Substitutions in an antibody Fv modelled against a PqqD family protein

The target is a PqqD family protein from Azospirillum, or possibly one domain of it: MVEDRMETLTPLPHSTLLIRSDDILAAELDGETVLLKIERGAYFGLDDIGGEVWRLLETPLAAGDLYGALSGRYDADAATIESDLAPVLVEMMGEGLIRVAA

The starting Fv is: VH: QVQLVQSGAEVKKPGASVKVSCKASGYTFAIYSINWVRQATGQGLEWMGGMSRSSGGSGYAQKFQGRVTMTTNTAISTAYMELSSLRSEDTAVYYCVRQLGFIISPDSGYYFDPWGQGTLVTVSS VL: QSVLTQPPSASGTPGQRVTISCSGSSSNIGSSGVSWYQQLPGTAPKLLIYSNNRRPSGVPDRFSGSKSGTSASLAIGGLQSEDEADYYCAAEDSSLNEPAVFGGGTRLTVL

The predicted pose of the binder on its target:
Amino acid sequence: MVEDRMETLTPLPHSTLLIRSDDILAAELDGETVLLKIERGAYFGLDDIGGEVWRLLETPLAAGDLYGALSGRYDADAATIESDLAPVLVEMMGEGLIRVAA
Amino acid sequence: QVQLVQSGAEVKKPGASVKVSCKASGYTFAIYSINWVRQATGQGLEWMGGMSRSSGGSGYAQKFQGRVTMTTNTAISTAYMELSSLRSEDTAVYYCVRQLGFIISPDSGYYFDPWGQGTLVTVSS
Amino acid sequence: QSVLTQPPSASGTPGQRVTISCSGSSSNIGSSGVSWYQQLPGTAPKLLIYSNNRRPSGVPDRFSGSKSGTSASLAIGGLQSEDEADYYCAAEDSSLNEPAVFGGGTRLTVL
Repeated sequence: MVEDRMETLTPLPHSTLLIRSDDILAAELDGETVLLKIERGAYFGLDDIGGEVWRLLETPLAAGDLYGALSGRYDADAATIESDLAPVLVEMMGEGLIRVAA
Repeated sequence: QVQLVQSGAEVKKPGASVKVSCKASGYTFAIYSINWVRQATGQGLEWMGGMSRSSGGSGYAQKFQGRVTMTTNTAISTAYMELSSLRSEDTAVYYCVRQLGFIISPDSGYYFDPWGQGTLVTVSS
Repeated sequence: QSVLTQPPSASGTPGQRVTISCSGSSSNIGSSGVSWYQQLPGTAPKLLIYSNNRRPSGVPDRFSGSKSGTSASLAIGGLQSEDEADYYCAAEDSSLNEPAVFGGGTRLTVL
């Protein structure tokens, strides 16, 4: 792809507001989150952590608050969660499933 | 550095059980699941079990249903695979692997990184 | 039989470009990203390519992956003697409900 998405995202400021992208249908199948981008007819399956991020973003959430919620769930400090979560956020943004609010 | 370090080689008789351990370091153990893959001598790779498409727990390849149990002890960041009723055809190197990949689509998938060093299990009478 | 089909062997001379194919179906390669693993003699497999065409850090750019429909390909450019290894493709399979089904492996010989 021309863009290739090879650039590493600059770490998101903790005040950055994250939201779900528009026009996505979601369903839970056997504990797995399945997403459909309506306009493209594209399907996406999310693993456990991707599904949890998706669910937490049912309402808009600052990045720092997202890390804090997952820190409590996985019993790890927020800095460690931020580091481990970075690839998840990059993939979900790259597929247009979540975005930074303007 | 993310590392998976496995327990040492085992020699077993047919009908016995074996339990292989896999200690993880360098990441938050609970976020990513451990899977198990085996390789008989001179043969290909065979997925045994780990996280299923459902997020709820361990899934096992049909071939191993009823003979394999995969567990974790999160407090010590360790995964275990126990295979019972061993046969000579279970002689193989057993690998633990960390499953990555968060989105399944034509452009994204699960993948395994890193792999443990492998544990040779020999079943002979 | 392996779910994904690879040629059992491939060969090339130093400096050549070699490709290794991996054939599947709509339930695996057609619907999920493909990964490739290199296994040097006597060692554990190592991730080479993920999500069809992405390289993890430390893998030389002479390794590349591609996919068309239900088939994937690994290309090795500038072939070197240390590339002599077994190569495995893998993909999730929705009909088996398995996060990885593997190809049978391709033994690459560098002549």

Numbering is sequential along each chain. None of these antibodies has been made or assayed, and all structures and binding effects are computed.

The site combines a target strand (Phe44 to Leu46), the adjoining Asp47 and neighbouring helices. Its hydrophobic side chains lie among acidic ones, including Glu32, Asp84, Glu91 and Glu95. Heavy-chain CDR-H3 runs along the strand, while CDR-H1 meets Ile49, Tyr74 and Asp84. Each mutant is built on, and compared with, the incumbent, the best design so far.

1. Heavy-chain F102S + I103V accompanies light-chain S57M. Phe102 pairs its backbone with target Asp47 and lies against Ile49, Pro87, Val88 and Glu91. Ile103 occupies a largely hydrophobic patch around target Phe44, Leu46, Met92 and Leu97, while Ser57 has no stable contact. The combination seems to diminish affinity greatly. No reliable pose emerges, so the cause is uncertain.

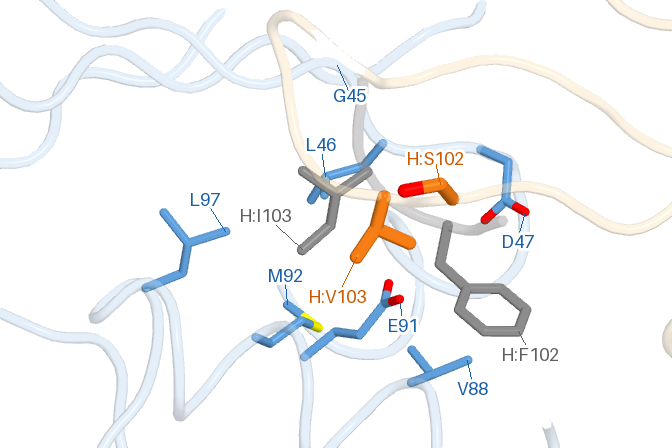
Heavy-chain F102S + I103V is shown near target Asp47, Val88 and Met92, with old side chains gray, new ones orange and target residues blue. These views use one predicted model apiece and draw its polar contacts as dashes; some don't hold up in repeat predictions, and the text doesn't count them.

2. Heavy-chain G101D + D107Q replaces residues that only graze target Asp47 and Glu95, respectively. Predicted affinity goes down sharply. The pose is again unresolved, although a carboxylate at 101 might be repelled by this acidic surface.

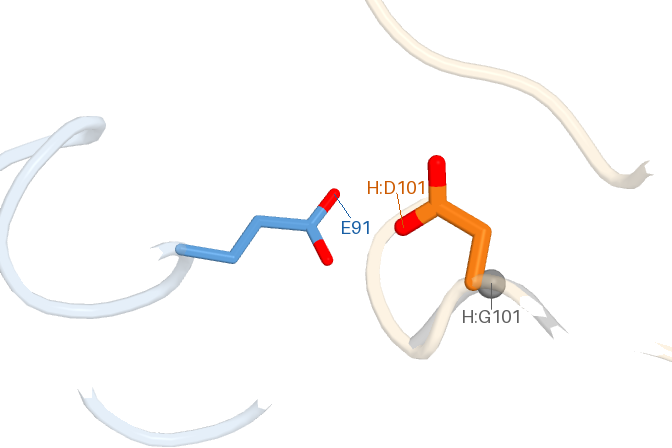
Heavy-chain G101D is shown with target Glu91.

3. Heavy-chain I103V + I104K alters the residue on the hydrophobic patch and its neighbour, whose backbone pairs with target Gly45. The pair is expected to raise affinity, and this mutant becomes the incumbent. In a shifted pose, Val103 retains the patch and adds a backbone hydrogen bond to target Glu91. Lys104 keeps the Gly45 pairing, rests against that residue and forms a salt bridge with target Glu32. Better fit, complementary charge or both may contribute.

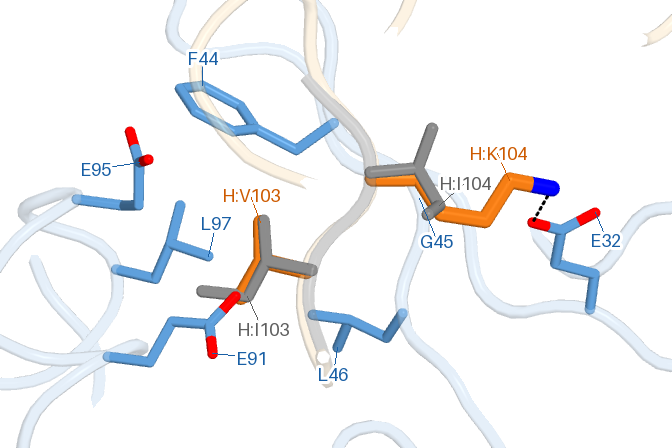
Heavy-chain I103V + I104K is shown with target Glu32, Phe44, Gly45 and Glu91.

4. Heavy-chain S58A + F102S accompanies light-chain S57M. Neither serine has a lasting contact, whereas Phe102 spans target Asp47, Ile49, Pro87, Val88 and Glu91. Modelled affinity is greatly improved, giving a new incumbent. Ser102 keeps the backbone bonds and adds a hydrogen bond to target Asp47, as suits a hydroxyl beside a carboxylate. Heavy-chain Tyr32 now reaches target Val88, Met57 meets target Leu9, and Ala58 makes no stable contact. This design differs from mutant 1 only by Lys104 and Ala58, so the other substitutions appear to depend on context.

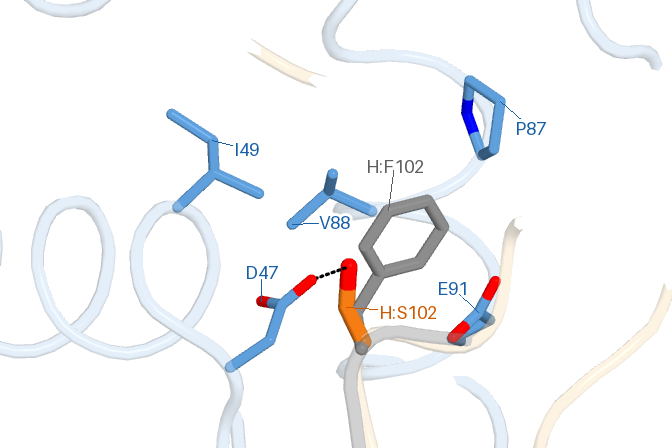
Heavy-chain F102S is shown with target Asp47, Ile49, Pro87, Val88 and Glu91.

5. Heavy-chain I31L + S102N changes the isoleucine against target Ile49, Tyr74 and Asp84, and the serine bonded to Asp47. The computed effect on binding is strongly unfavorable. Both replacements keep the old contacts, and heavy-chain Thr28 gains target Ile81, but Tyr32 loses target Val88. Altered shape may matter, though the contacts scarcely explain so large a loss.

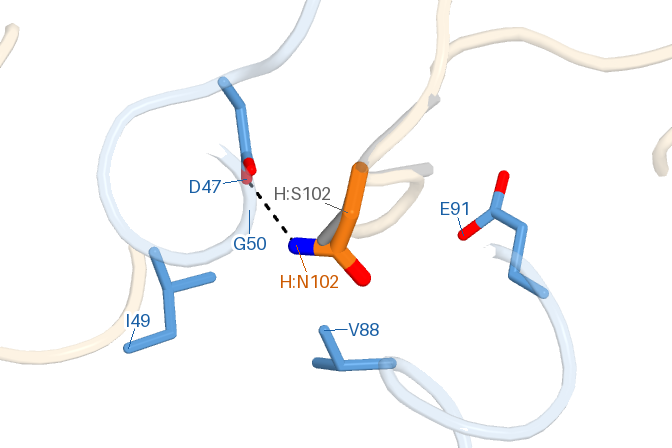
Heavy-chain S102N is shown with target Asp47, Ile49 and Val88.

6. Heavy-chain L100E + S102R replaces a leucine without stable contacts and the serine that bonds to target Asp47 and Glu91. This mutant is predicted to bind far less well than the incumbent. Arg102 forms a salt bridge with Asp47, but the backbone bonds from positions 102 and 103 to Glu91 disappear, as do heavy-chain Tyr32's bond to target Asp84 and its contact with Val88. Arginine's bulk may disturb the loops, and Glu100, which finds no partner, adds charge facing an acidic target.

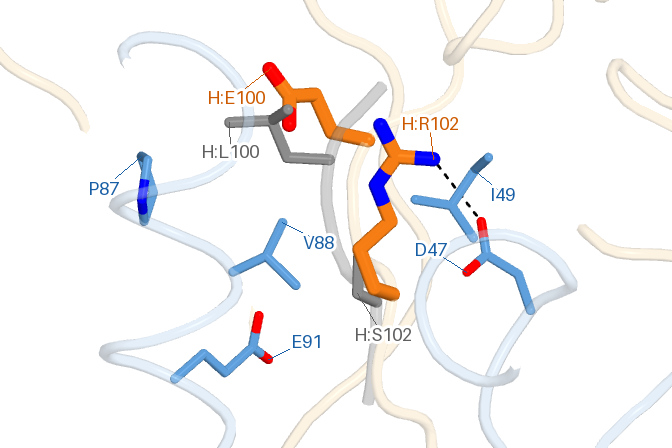
Heavy-chain L100E + S102R is shown with target Asp47, Val88 and Glu91.

7. Heavy-chain I31L + S102F revisits the isoleucine beside target Ile49 and Tyr74 and the serine beside Asp47. The pair seems to weaken binding greatly. Leu31 keeps its contacts, and Phe102 recovers its broad packing. However, the side-chain bond to Asp47 is lost, and heavy-chain Tyr32 trades packing on target Val88 for packing on Asp84. Extra contact area evidently need not help, though Leu31 could share the blame.

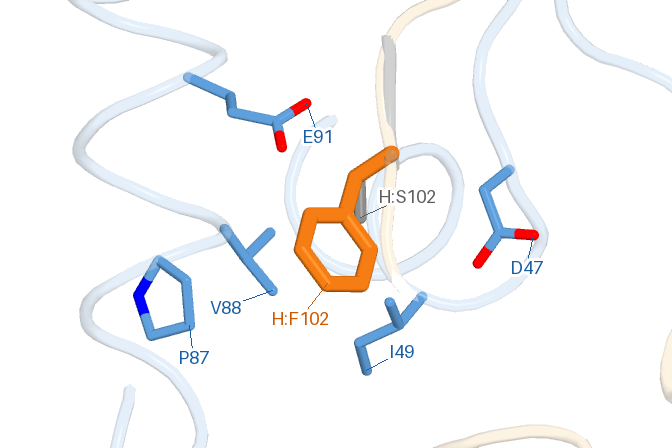
Heavy-chain S102F is shown with target Asp47, Ile49, Pro87 and Val88.

8. Heavy-chain S102F + K104I restores the starting residues opposite target Asp47 and Gly45. Predicted affinity falls steeply. Ile104 matches the contacts of Lys104, whose Glu32 salt bridge is absent from the incumbent's model. Phe102 again costs the side-chain bond to Asp47, and heavy-chain Tyr32 again leaves target Val88. Mutants 5 to 8 all lose that contact, suggesting that a small residue at 102 leaves room for Tyr32.

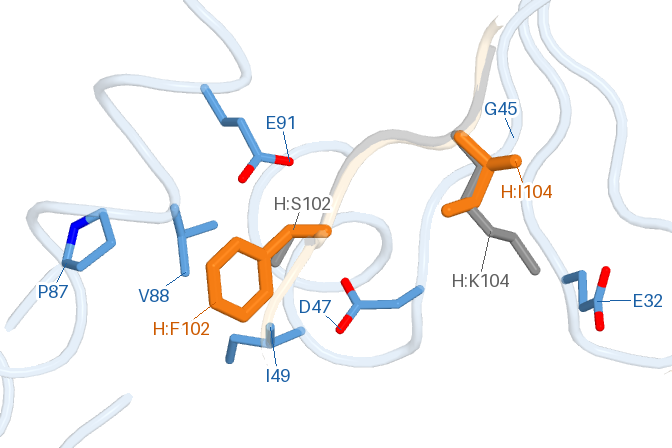
Heavy-chain S102F + K104I is shown with target Glu32, Gly45, Asp47 and Val88.

9. Heavy-chain S102I + V103K accompanies light-chain N53Y. Ser102 bonds to target Asp47, Val103 sits on the hydrophobic patch, and Asn53 brushes target Asp4. These substitutions are expected to lower affinity substantially. The loop slips by one residue: Lys103 takes over the Gly45 pairing and reaches target Glu32, while Lys104 moves onto Phe44 and Glu95. Ile102 loses the Asp47 bonds, and Tyr53 has no lasting contact. The slip may reflect the cost of burying a charge at 103.

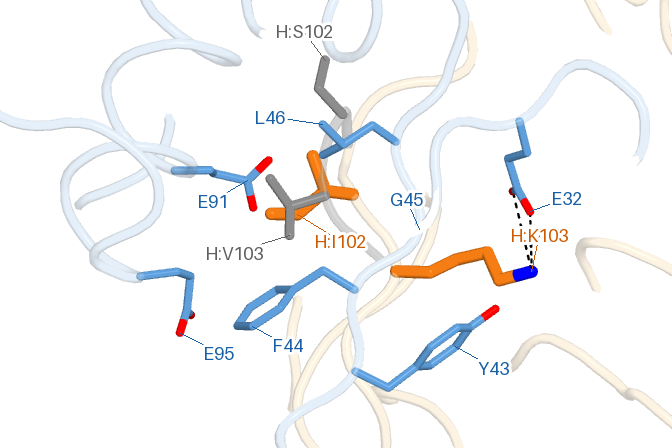
Heavy-chain S102I + V103K is shown with target Glu32, Phe44, Gly45 and Glu91.

10. Heavy-chain L100F accompanies light-chain R54L. Leu100 has no stable partner, and Arg54 only skims target Asp4 and Gly94. Modelled affinity is essentially conserved, and the incumbent stays. Phe100 gains target Pro87, Leu54 holds no contact, and heavy-chain Ile31 loses target Asp84. These changes may be minor or may cancel.

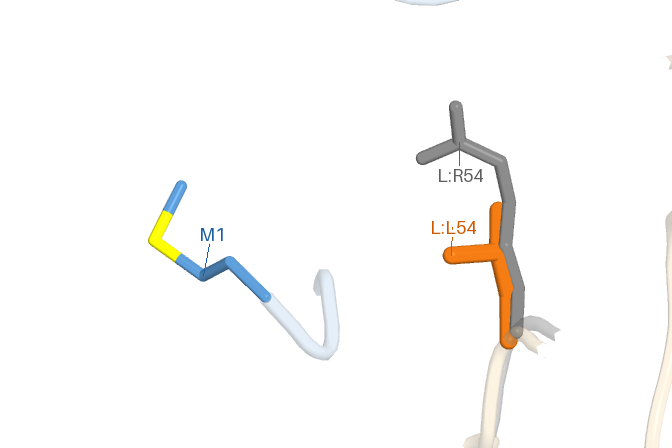
Light-chain R54L is shown with target Met1, with the old binder superimposed on the new pose.

11. Heavy-chain V103Y accompanies light-chain R54L. Val103 nestles among target Phe44, Glu91, Met92, Glu95 and Leu97, while Arg54 lies at the margin. The computed effect on binding is highly unfavorable, and no dependable pose is found. Since R54L is tolerated in mutant 10, tyrosine is the likelier cause, perhaps being too large for the patch.

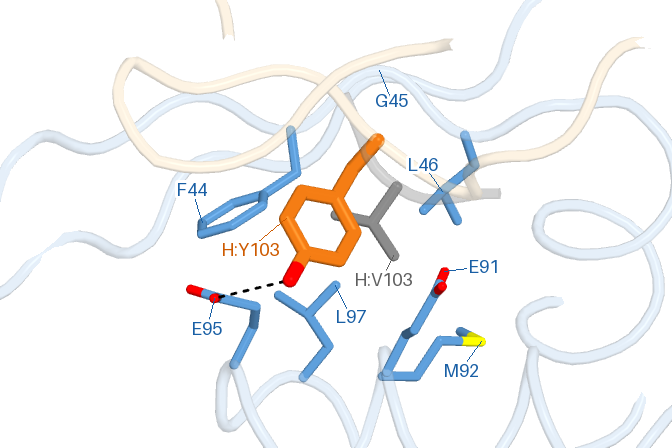
Heavy-chain V103Y is shown with target Phe44, Met92, Glu95 and Leu97.

12. Heavy-chain A30D accompanies light-chain S31G. Ala30 rests on target Tyr74, and Ser31 has no steady partner. This mutant is predicted to outperform the incumbent and replaces it. Asp30 keeps the Tyr74 contact, Gly31 makes none, and light-chain Arg55 gains target Met6. The contacts offer no clear explanation for the gain.

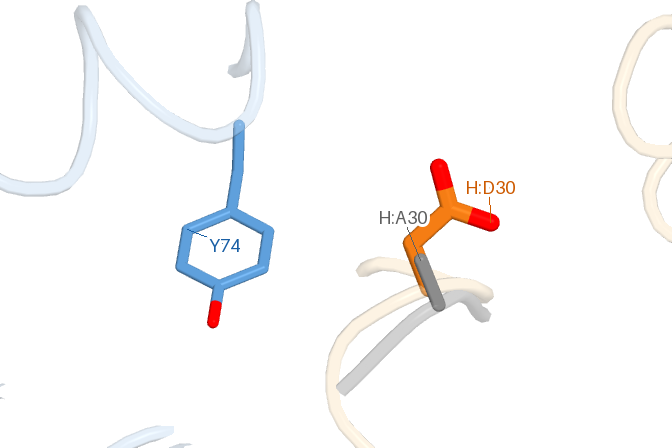
Heavy-chain A30D is shown with target Tyr74.

13. Heavy-chain G26R + S105Q replaces a glycine grazing target Asp84 and a serine against target Phe44. The pair seems to reduce affinity greatly. Yet Gln105 keeps Phe44 and bonds to target Glu95, light-chain Arg54 gains a salt bridge with Glu95, and Arg26 still only grazes Asp84. The contacts do not account for the loss, although replacing glycine might strain CDR-H1.

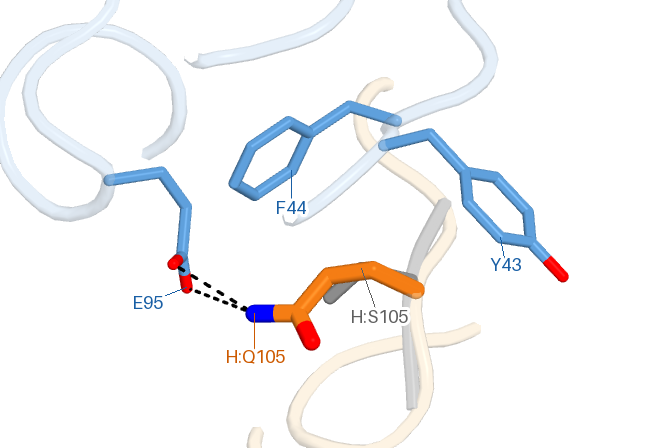
Heavy-chain S105Q is shown with target Tyr43, Phe44 and Glu95.

14. Heavy-chain K104H + Y111I changes the lysine paired with target Gly45 and a tyrosine that packs against and bonds to target Glu91. Predicted affinity goes down. The pose shifts, with His104 keeping Gly45 but Ile111 making no lasting contact. Losing the tyrosine's hydrogen bond, the lysine's charge or both could be responsible.

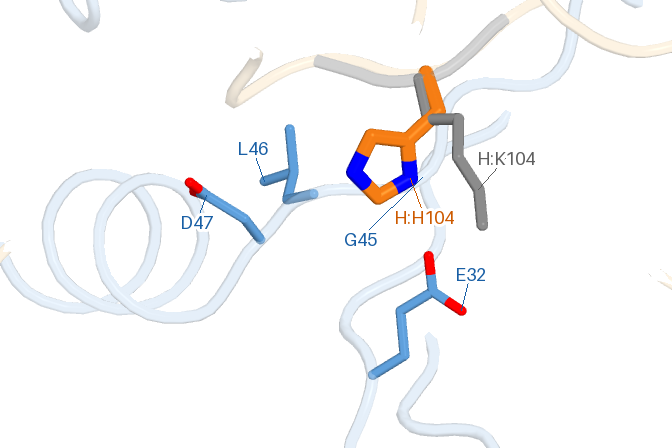
Heavy-chain K104H is shown with target Glu32, Gly45 and Asp47.

15. Heavy-chain K104I accompanies light-chain M57S. Lys104 lies along target Gly45, and Met57 lightly touches target Thr8 and Leu9. These reversions are expected to lower affinity greatly. Ile104 keeps Gly45 and adds target Phe44, but the pose shifts, Ser57 has no contact, and heavy-chain Tyr111 loses its bond to target Glu91. As in mutants 8 and 14, removing positive charge near an acidic surface may contribute.

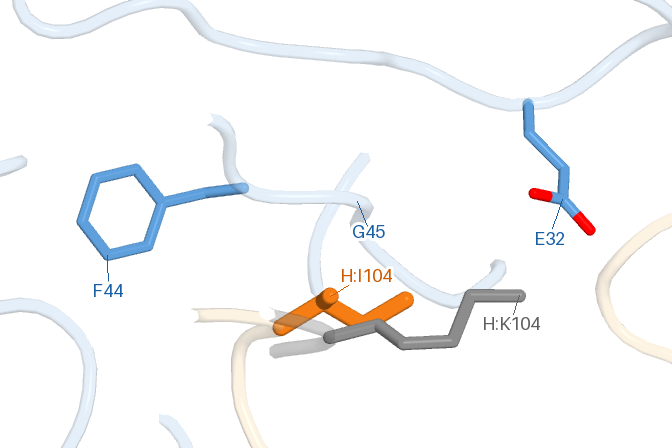
Heavy-chain K104I is shown with target Glu32, Phe44 and Gly45.

The best design is mutant 12, which has a confidently modelled interface and is predicted to bind far better than the starting Fv. It carries heavy-chain A30D + S58A + F102S + I103V + I104K and light-chain S31G + S57M.

Its sequence is: VH: QVQLVQSGAEVKKPGASVKVSCKASGYTFDIYSINWVRQATGQGLEWMGGMSRSSGGAGYAQKFQGRVTMTTNTAISTAYMELSSLRSEDTAVYYCVRQLGSVKSPDSGYYFDPWGQGTLVTVSS VL: QSVLTQPPSASGTPGQRVTISCSGSSSNIGGSGVSWYQQLPGTAPKLLIYSNNRRPMGVPDRFSGSKSGTSASLAIGGLQSEDEADYYCAAEDSSLNEPAVFGGGTRLTVL

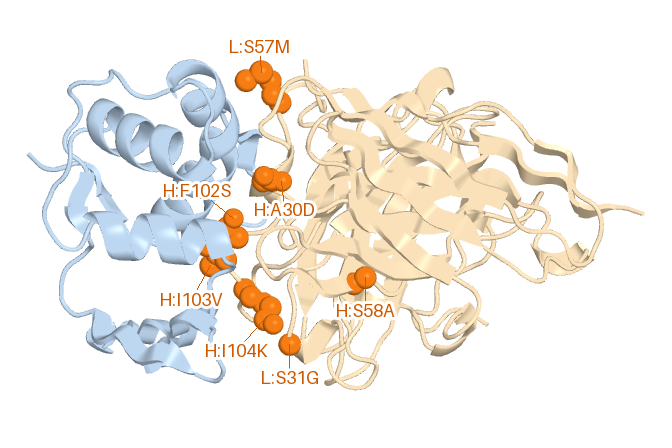
The final complex is shown with the target pale blue, the binder pale orange and the substituted side chains as orange spheres.

The predictions favor a CDR-H3 whose backbone pairs with target Gly45 and Asp47. In the heavy chain, they favor a small hydrogen-bonding residue at 102, a compact hydrophobe at 103 against target Phe44, Met92 and Leu97, and lysine at 104, with Ser105 beside Phe44 and Tyr111 on Glu91. Heavy-chain Thr28, Asp30, Ile31 and Tyr32 cover target Ile49, Tyr74, Asp84 and Val88, while light-chain CDR-L2 meets the target's N-terminal segment.

Once Lys104 is present, the predictions disfavor enlarging heavy-chain residue 102. They also argue against lysine or tyrosine at 103, acids at 100 or 101, and added contacts that displace the loop's hydrogen bonds. Because every mutant combines substitutions, each preference remains an inference.